# Mutations in a minibinder against Trichogramma odorant-binding protein 1

Target, odorant-binding protein 1 from Trichogramma: MKLKVSGSIMFILSIYLLNVQCAKMSLEELKKMVKPISSTCKKKNNVPEDLLLASYSGVFAREKSLMCYYRCLATMLKVMNKQGQFSLDKMFAQVDLLVVEELAPRIKEIAKDCYDSTPKVDDACEYTYDLVVCAYNIDSSLSVLSR

Starting binder: NKSRKKEAFKEELRYIREELKLAQEELKGLQRRKKNGDDSDDDEEDEMQLEFKLYLIEWQLESAAKQDPDDPELQKLKKMYDRIKRKNEEFRNN

Predicted complex (target, then binder):
Amino acid sequence: MKLKVSGSIMFILSIYLLNVQCAKMSLEELKKMVKPISSTCKKKNNVPEDLLLASYSGVFAREKSLMCYYRCLATMLKVMNKQGQFSLDKMFAQVDLLVVEELAPRIKEIAKDCYDSTPKVDDACEYTYDLVVCAYNIDSSLSVLSR
Amino acid sequence: NKSRKKEAFKEELRYIREELKLAQEELKGLQRRKKNGDDSDDDEEDEMQLEFKLYLIEWQLESAAKQDPDDPELQKLKKMYDRIKRKNEEFRNN
């Protein structure tokens, strides 16, 4: 069975198809992966310990330090650029790359629902904070941020 | 489907190889900017993102080793990773 396609097209298709087989992380492994990033972002934004601990159980203070902590996380995970622009396509790509197949569809659904329902504001720290709060309120059991 | 598993493993190794190449280029870029005296808050974030990329590569190499620990390409990629990690640690400590 011979499909005659130009060599350039086959090469380009091969590059796009490289988005395929990586080892995937369970929820527990995702929590471990995020810890060093969380520690770095806590220090960079001078997040008070009591605010961060409260956020793990769904009590989200609307304080600049905590909001920018979430922006820092999003930037480190490459779902937000340095200009503060969130990318749903990059979020989907990261979830498909890293997350086990049993969790990935649900996480992507939540990300899309929150992206669609969260008003876009100019302050990327506030915007990211609003996305995190939205996602937590939909399904707190999928939060990867813990103690 | 052994054929699919073999092809998936080869694609995983190819992905790891490309990520290692990108990490090496990112490290070289950081070294060049520091050598030229370019001092920017963006450099600190780029350093942290490189650390995170290296963490993911290590995790992926460990996962690949569970599938076929003796694969010759995997062993070459582990050596490449070890070299880049060492150079990055030397860069961060200077």

All structures and binding effects described here are computed predictions, not measurements.

## Helix 2 and the target's helical face

Following the mutations D to P at position 42 and M to Q at position 48, the binder is predicted to bind less tightly than the parent sequence, meaning the best design so far. In the parent, both sit in the binder's helix 2, D42 against the target's K82 and M48 against its T40 and M76. The variant cannot be placed reliably on the target. Proline may disturb the helix, and glutamine may be too polar to replace methionine here.

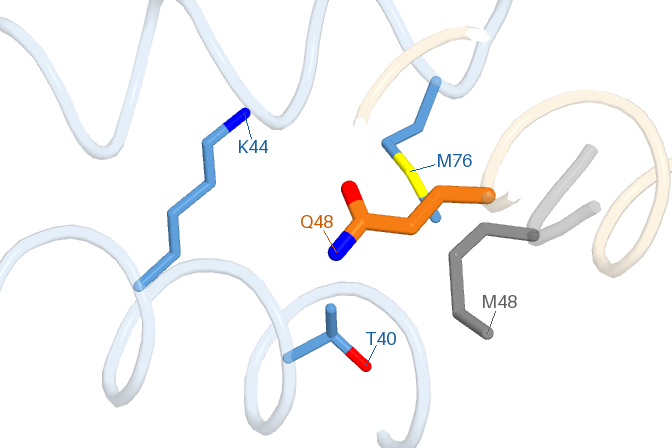
M to Q at binder position 48 near the target's T40, K44 and M76, with the old side chain gray, the new one orange and target residues blue. Dashes in these pictures mark polar contacts in a single prediction; the description keeps to bonds found in a majority of the models.

The variant with D to N at position 46 and M to Q at position 48 is expected to lose affinity. Asparagine lacks the charge with which D46 forms a salt bridge to the target's K82, and the binding arrangement is again uncertain. Glutamine 48 is common to both losses, which makes it a suspect, although it is not tested alone.

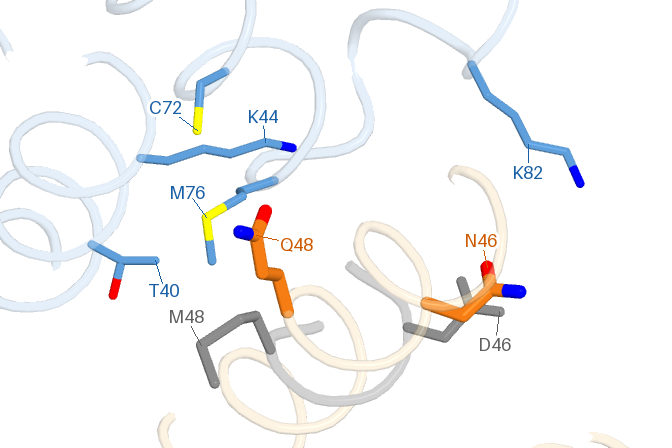
M to Q at position 48 and D to N at position 46, with the target's T40, K44, M76 and K82.

Where L to I at position 56 and W to F at position 59 are made together, predicted affinity climbs. Like their predecessors, I56 rests against the target's M33 and L98, and F59 covers its A23, K24, M25 and E29. The binder's E12, in helix 1, gains contact with the target's C22. Both sites stay hydrophobic and may simply fit better, but their contributions cannot be separated. Both mutations enter the parent sequence.

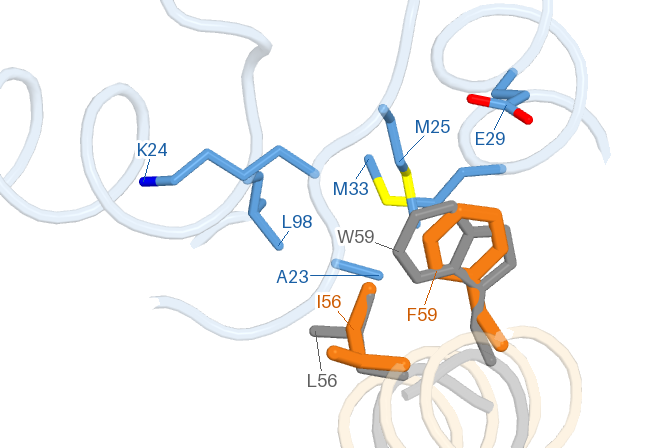
W to F at position 59 and L to I at position 56, with the target's A23, K24, M25, E29, M33 and L98.

F to L at position 52 is a probable large improvement in binding. Leucine meets the same nonpolar target residues as phenylalanine, namely M33, I37 and L77, so the contacts alone do not explain the gain. A smaller, more flexible side chain plausibly settles among them better than a rigid ring. The effect belongs to this single mutation, which is carried forward.

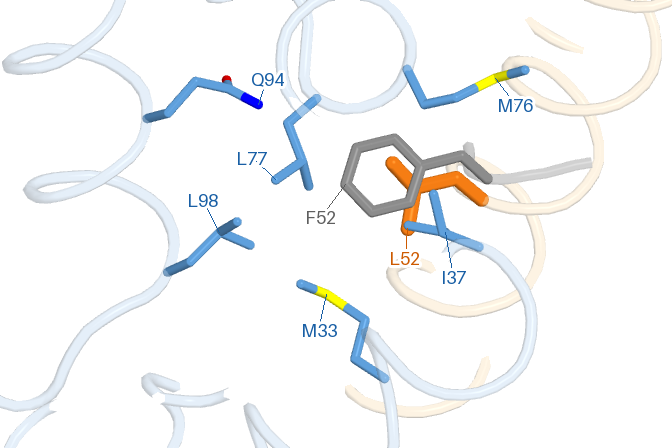
F to L at position 52, with the target's M33, I37 and L77.

For the variant with E to D at position 45 and L to F at position 52, binding probably deteriorates. The shorter D45 keeps the salt bridge to the target's K44 but no longer reaches its M76. F52 lies against the target's M33, I37 and L77, and the binder's Y55 loses touch with the target's M25. The result agrees with a preference for leucine at 52, though the aspartate may contribute. The parent keeps E45 and L52.

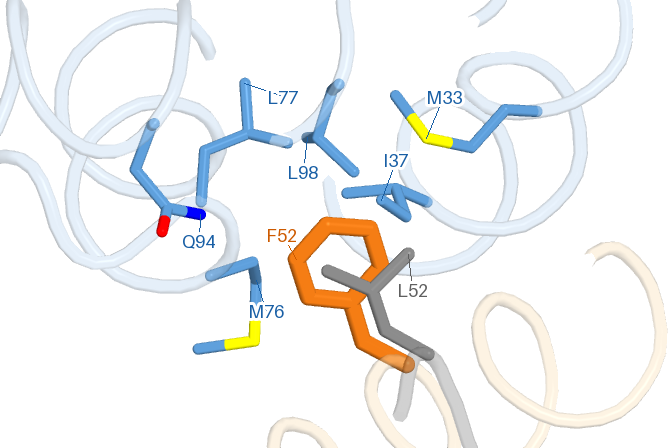
L to F at position 52, with the target's M33, I37 and L77.

Following L to R at position 52 and S to D at position 63, the binder is predicted to bind far less tightly. R52 still meets the target's I37 and L77 and donates a hydrogen bond to its Q94, but gives up its M33. D63 sits against the target's A23, which serine only grazes, and the binder's Y15 picks up the target's V20. The likeliest cost is a charge placed in a nonpolar patch, although D63 may share the blame.

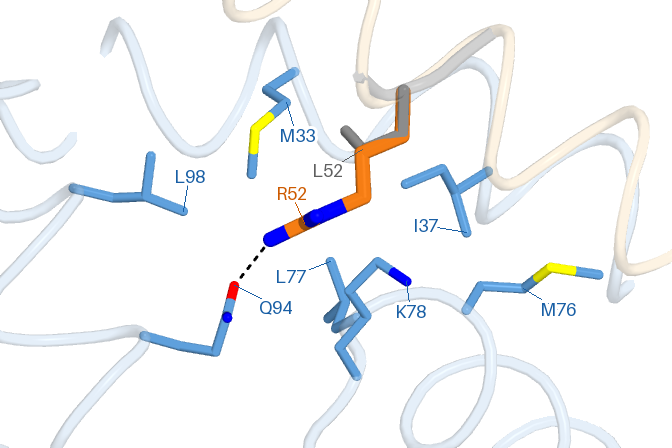
L to R at position 52, with the target's M33, I37, L77 and Q94.

The variant with F to H at position 9 and Q to P at position 49 is expected to lose much of its affinity. F9, in helix 1, has no lasting contact with the target, whereas Q49 hydrogen-bonds to the backbone of the target's T75 and lies along its M76 and K78. The variant yields no dependable model of the complex. Proline cannot offer that hydrogen bond and tends to break helices, so it is the more plausible cause.

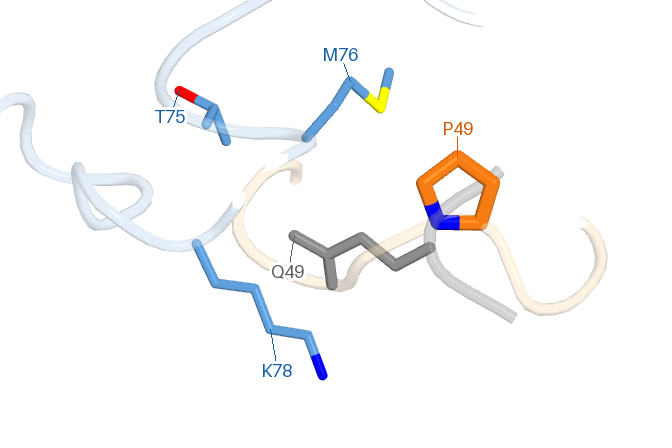
Q to P at position 49 near the target's T75, M76 and K78, with the variant superimposed on the parent's pose.

## Helix 1, paired with sites along helix 2

Where E to Q at position 11 and E to T at position 44 are made, predicted affinity is roughly preserved. E11 only brushes the target's L17 and Q21, and Q11 is just as loosely placed by its L18 and V20. Binder position 44 does not engage the target in either form, so neither lost charge appears important. The binder's Y15 gains the target's V20 without evident benefit, and the parent sequence stands.

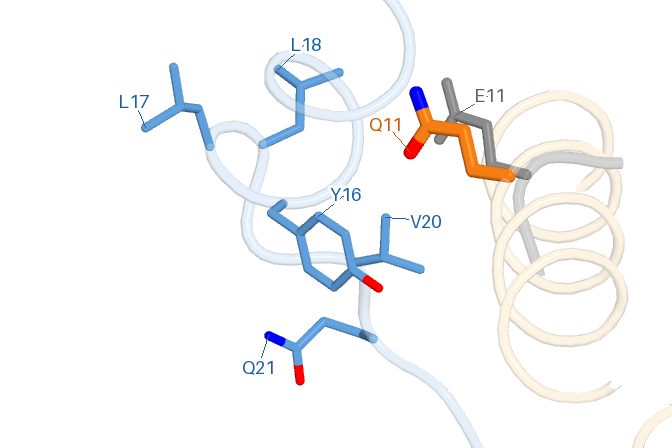
E to Q at position 11, with the target's L17, L18, V20 and Q21.

E to K at position 45 with L to E at position 52 is a probable severe impairment of binding. The position of this variant on the target is unresolved, but the parent's contacts suggest two problems. Lysine would face the target's K44 with a like charge, replacing a salt bridge. Glutamate would bring a carboxylate among the target's nonpolar M33, I37 and L77. Either could account for the loss.

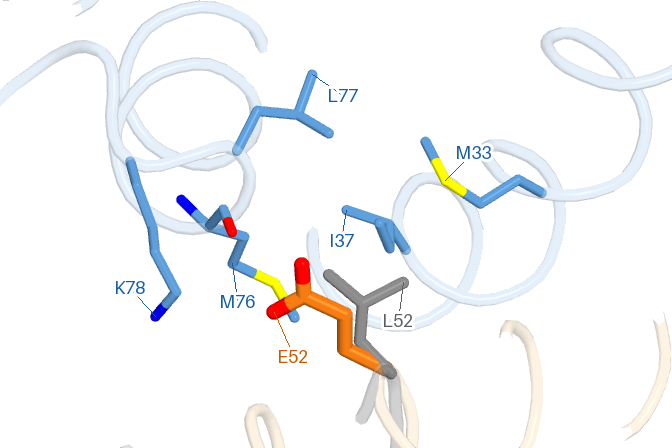
L to E at position 52, with the target's M33, I37 and L77.

For the variant with E to M at position 12 and E to D at position 44, binding probably persists about unchanged. Methionine, like glutamate, only skims the target's Q21 and A23, so its hydrophobicity seems to go unused, and D44 remains out of contact. The binder's Q60 moves against the target's A23 and hydrogen-bonds to its backbone, with no net gain. Neither mutation is kept.

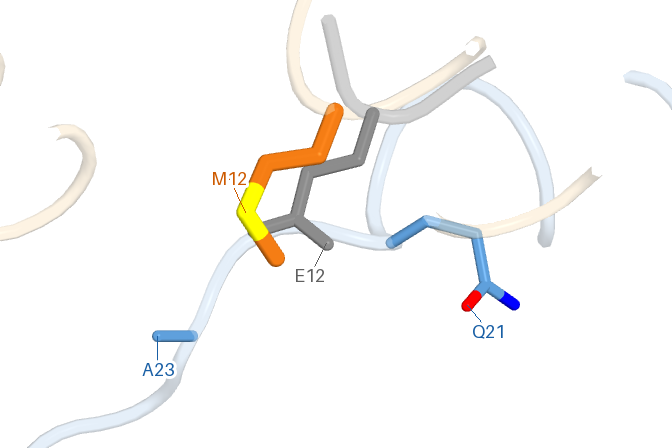
E to M at position 12, with the target's Q21 and A23.

Following E to S at position 12 and K to W at position 53, the binder is predicted to bind much more weakly. It also adopts a different pose, in which S12 meets the target's L97 instead of hovering by its Q21 and A23. In the parent, K53 sits near the like charge of the target's K78. W53 removes that repulsion and leans on K78, but its bulk may help displace the binder. The shift cannot be assigned to one mutation.

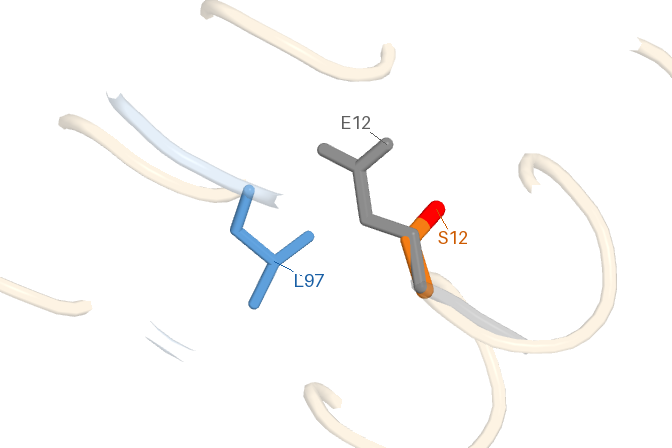
E to S at position 12 near the target's L97, with the parent binder superimposed on the variant's pose.

The variant with A to N at position 8 and E to T at position 11 is expected to keep about the affinity of the parent sequence. N8 turns a faint contact with the target's Q21 into a close, hydrogen-bonded one, while T11 falls away from the target. A hydrogen bond at the rim may be worth little because water satisfies the same groups. The parent is unchanged.

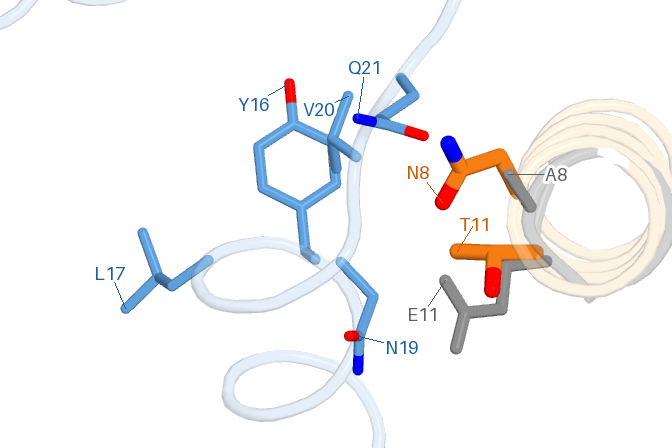
E to T at position 11 and A to N at position 8, with the target's L17, V20 and Q21.

Where E to H at position 12 and S to Y at position 63 are made, predicted affinity slips. The rings settle against target residues that were only grazed before, H12 on Q21 and Y63 on A23. The binder's Q60 also gains contact and a backbone hydrogen bond with the target's A23, while its Y55 loses the target's M25. These mostly added contacts do not explain the decline, and both mutations are dropped.

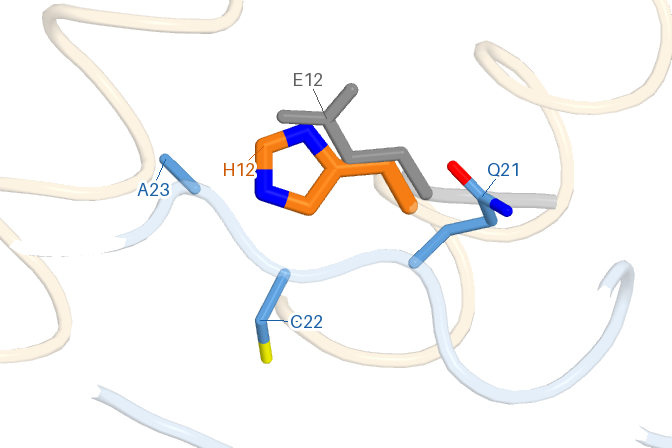
E to H at position 12, with the target's Q21, C22 and A23.

E to K at position 11 with E to D at position 44 probably leaves binding about where it was. K11 trades glancing contacts with the target's L17 and Q21 for one with its N19, D44 makes none, and the binder's Y15 again reaches the target's V20. Tolerance of a charge reversal suggests that position 11 is largely exposed to solvent. The parent sequence stays as it is.

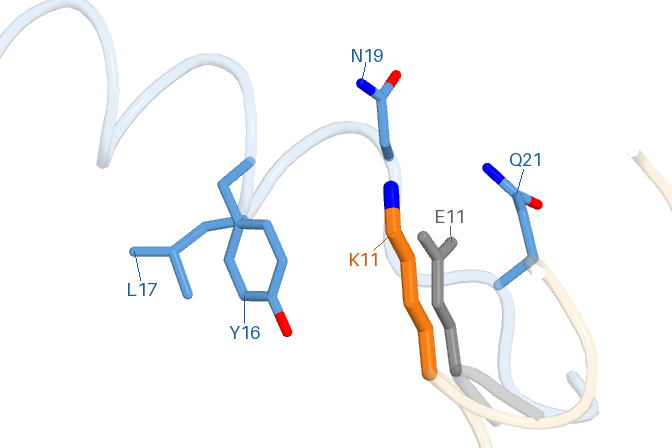
E to K at position 11, with the target's L17, N19 and Q21.

## Helix 2 near the target's A23 and M33

For the Q to Y variant at position 60, binding probably weakens. Glutamine lies just within reach of the target's loop residues C22 and A23. Tyrosine presses against both, but shows no hydrogen bond to the loop and no contact with the target's nearby L97, and the binder's Y55 loses the target's M25. The ring may add bulk without fitting the site well. It is not retained.

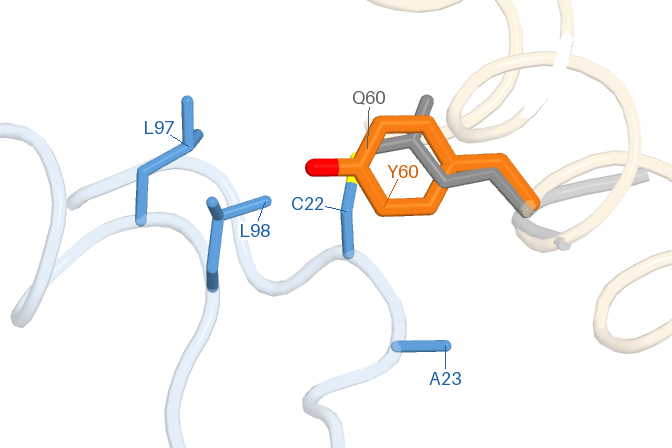
Q to Y at position 60, with the target's C22, A23 and L97.

Following E to A at position 11 and Q to W at position 60, the binder is predicted to bind more tightly. W60 spans the target's C22, A23 and L97 and hydrogen-bonds to the A23 backbone, combining a broad nonpolar face with an indole NH donor. A11 only brushes the target's Y16 and V20. The binder's Y15 gains the target's V20, and its Y55 loses M25, a contact that thus seems dispensable. Given the tolerance of position 11, tryptophan is the likelier source of the gain. Both mutations join the parent sequence.

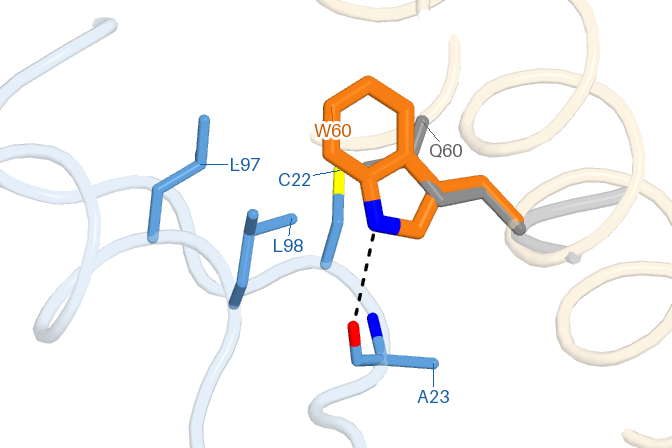
Q to W at position 60, with the target's C22, A23 and L97.

The variant with D to T at position 43 and Y to H at position 55 is expected to lose affinity. Position 43 stays clear of the target, H55 keeps tyrosine's contact with the target's M33, and the binder's A11 moves against the target's V20. No lost contact explains the result. The smaller, more polar histidine may cover methionine less well, or T43 may affect the helix. Neither is carried forward.

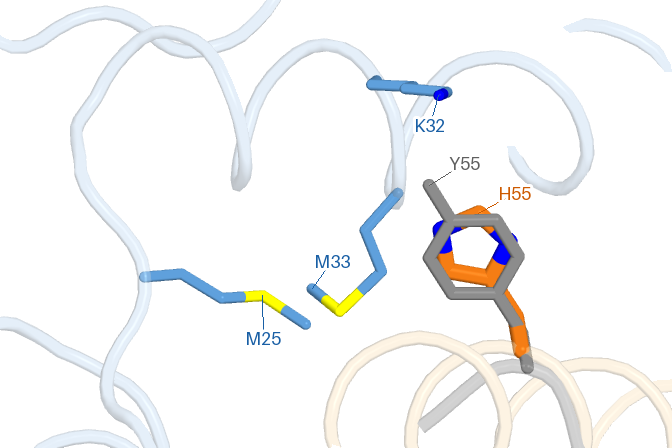
Y to H at position 55, with the target's M25, K32 and M33.

Where W to D at position 60 is made, predicted affinity falls sharply. Aspartate is still modelled with a hydrogen bond to the backbone of the target's A23, but the ring's packing against C22, A23 and L97 is gone. The binder's E12 also loses the target's C22, and its L52 loses the target's L77. This single mutation suggests that the hydrogen bond is insufficient without nonpolar coverage, and that a charge here unsettles the wider interface. W60 stays.

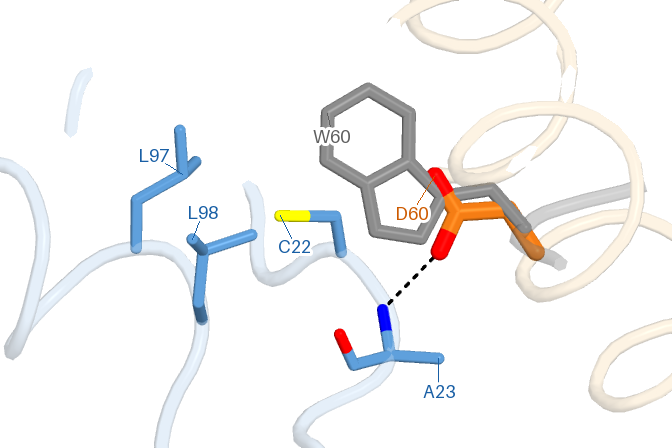
W to D at position 60, with the target's C22, A23 and L97.

## The interface as a whole

The best design carries E to A at position 11, F to L at 52, L to I at 56, W to F at 59 and Q to W at 60. It is predicted to bind far better than the starting binder, and its interface is modelled with confidence.

Best design: NKSRKKEAFKAELRYIREELKLAQEELKGLQRRKKNGDDSDDDEEDEMQLELKLYIIEFWLESAAKQDPDDPELQKLKKMYDRIKRKNEEFRNN

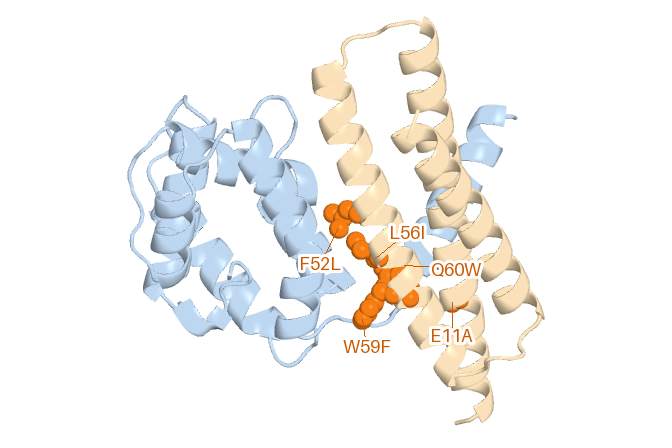
The whole complex, with the target pale blue, the binder pale orange and side chains that differ from the starting binder as orange spheres.

The predictions favor a hydrophobic stripe along binder helix 2. The clearest preferences are leucine at 52, against the target's M33, I37 and L77, and tryptophan at 60, reaching from its C22 and A23 to L97. Between them, Y55 covers the target's M33, and I56 and F59, favored as a pair, meet its M33 and L98 and its A23 to M25 loop. M48 extends the stripe over the target's T40 and M76, and Y15 adds helix 1 contact with its V20, C22 and L97.

The predictions also favor keeping acidic residues at binder positions 45 and 46, opposite the target's K44 and K82, and glutamine at 49 for the backbone of its T75, although these are only changed in pairs. Binder positions 11 and 44 appear permissive. They disfavor phenylalanine at 52 and tyrosine or aspartate at 60 and, on the evidence of paired mutations, a charge at 52, glutamine at 48, tryptophan at 53 and proline in helix 2. Added contacts at the rim bring no consistent predicted gain, and the fit of the nonpolar side chains appears to matter more.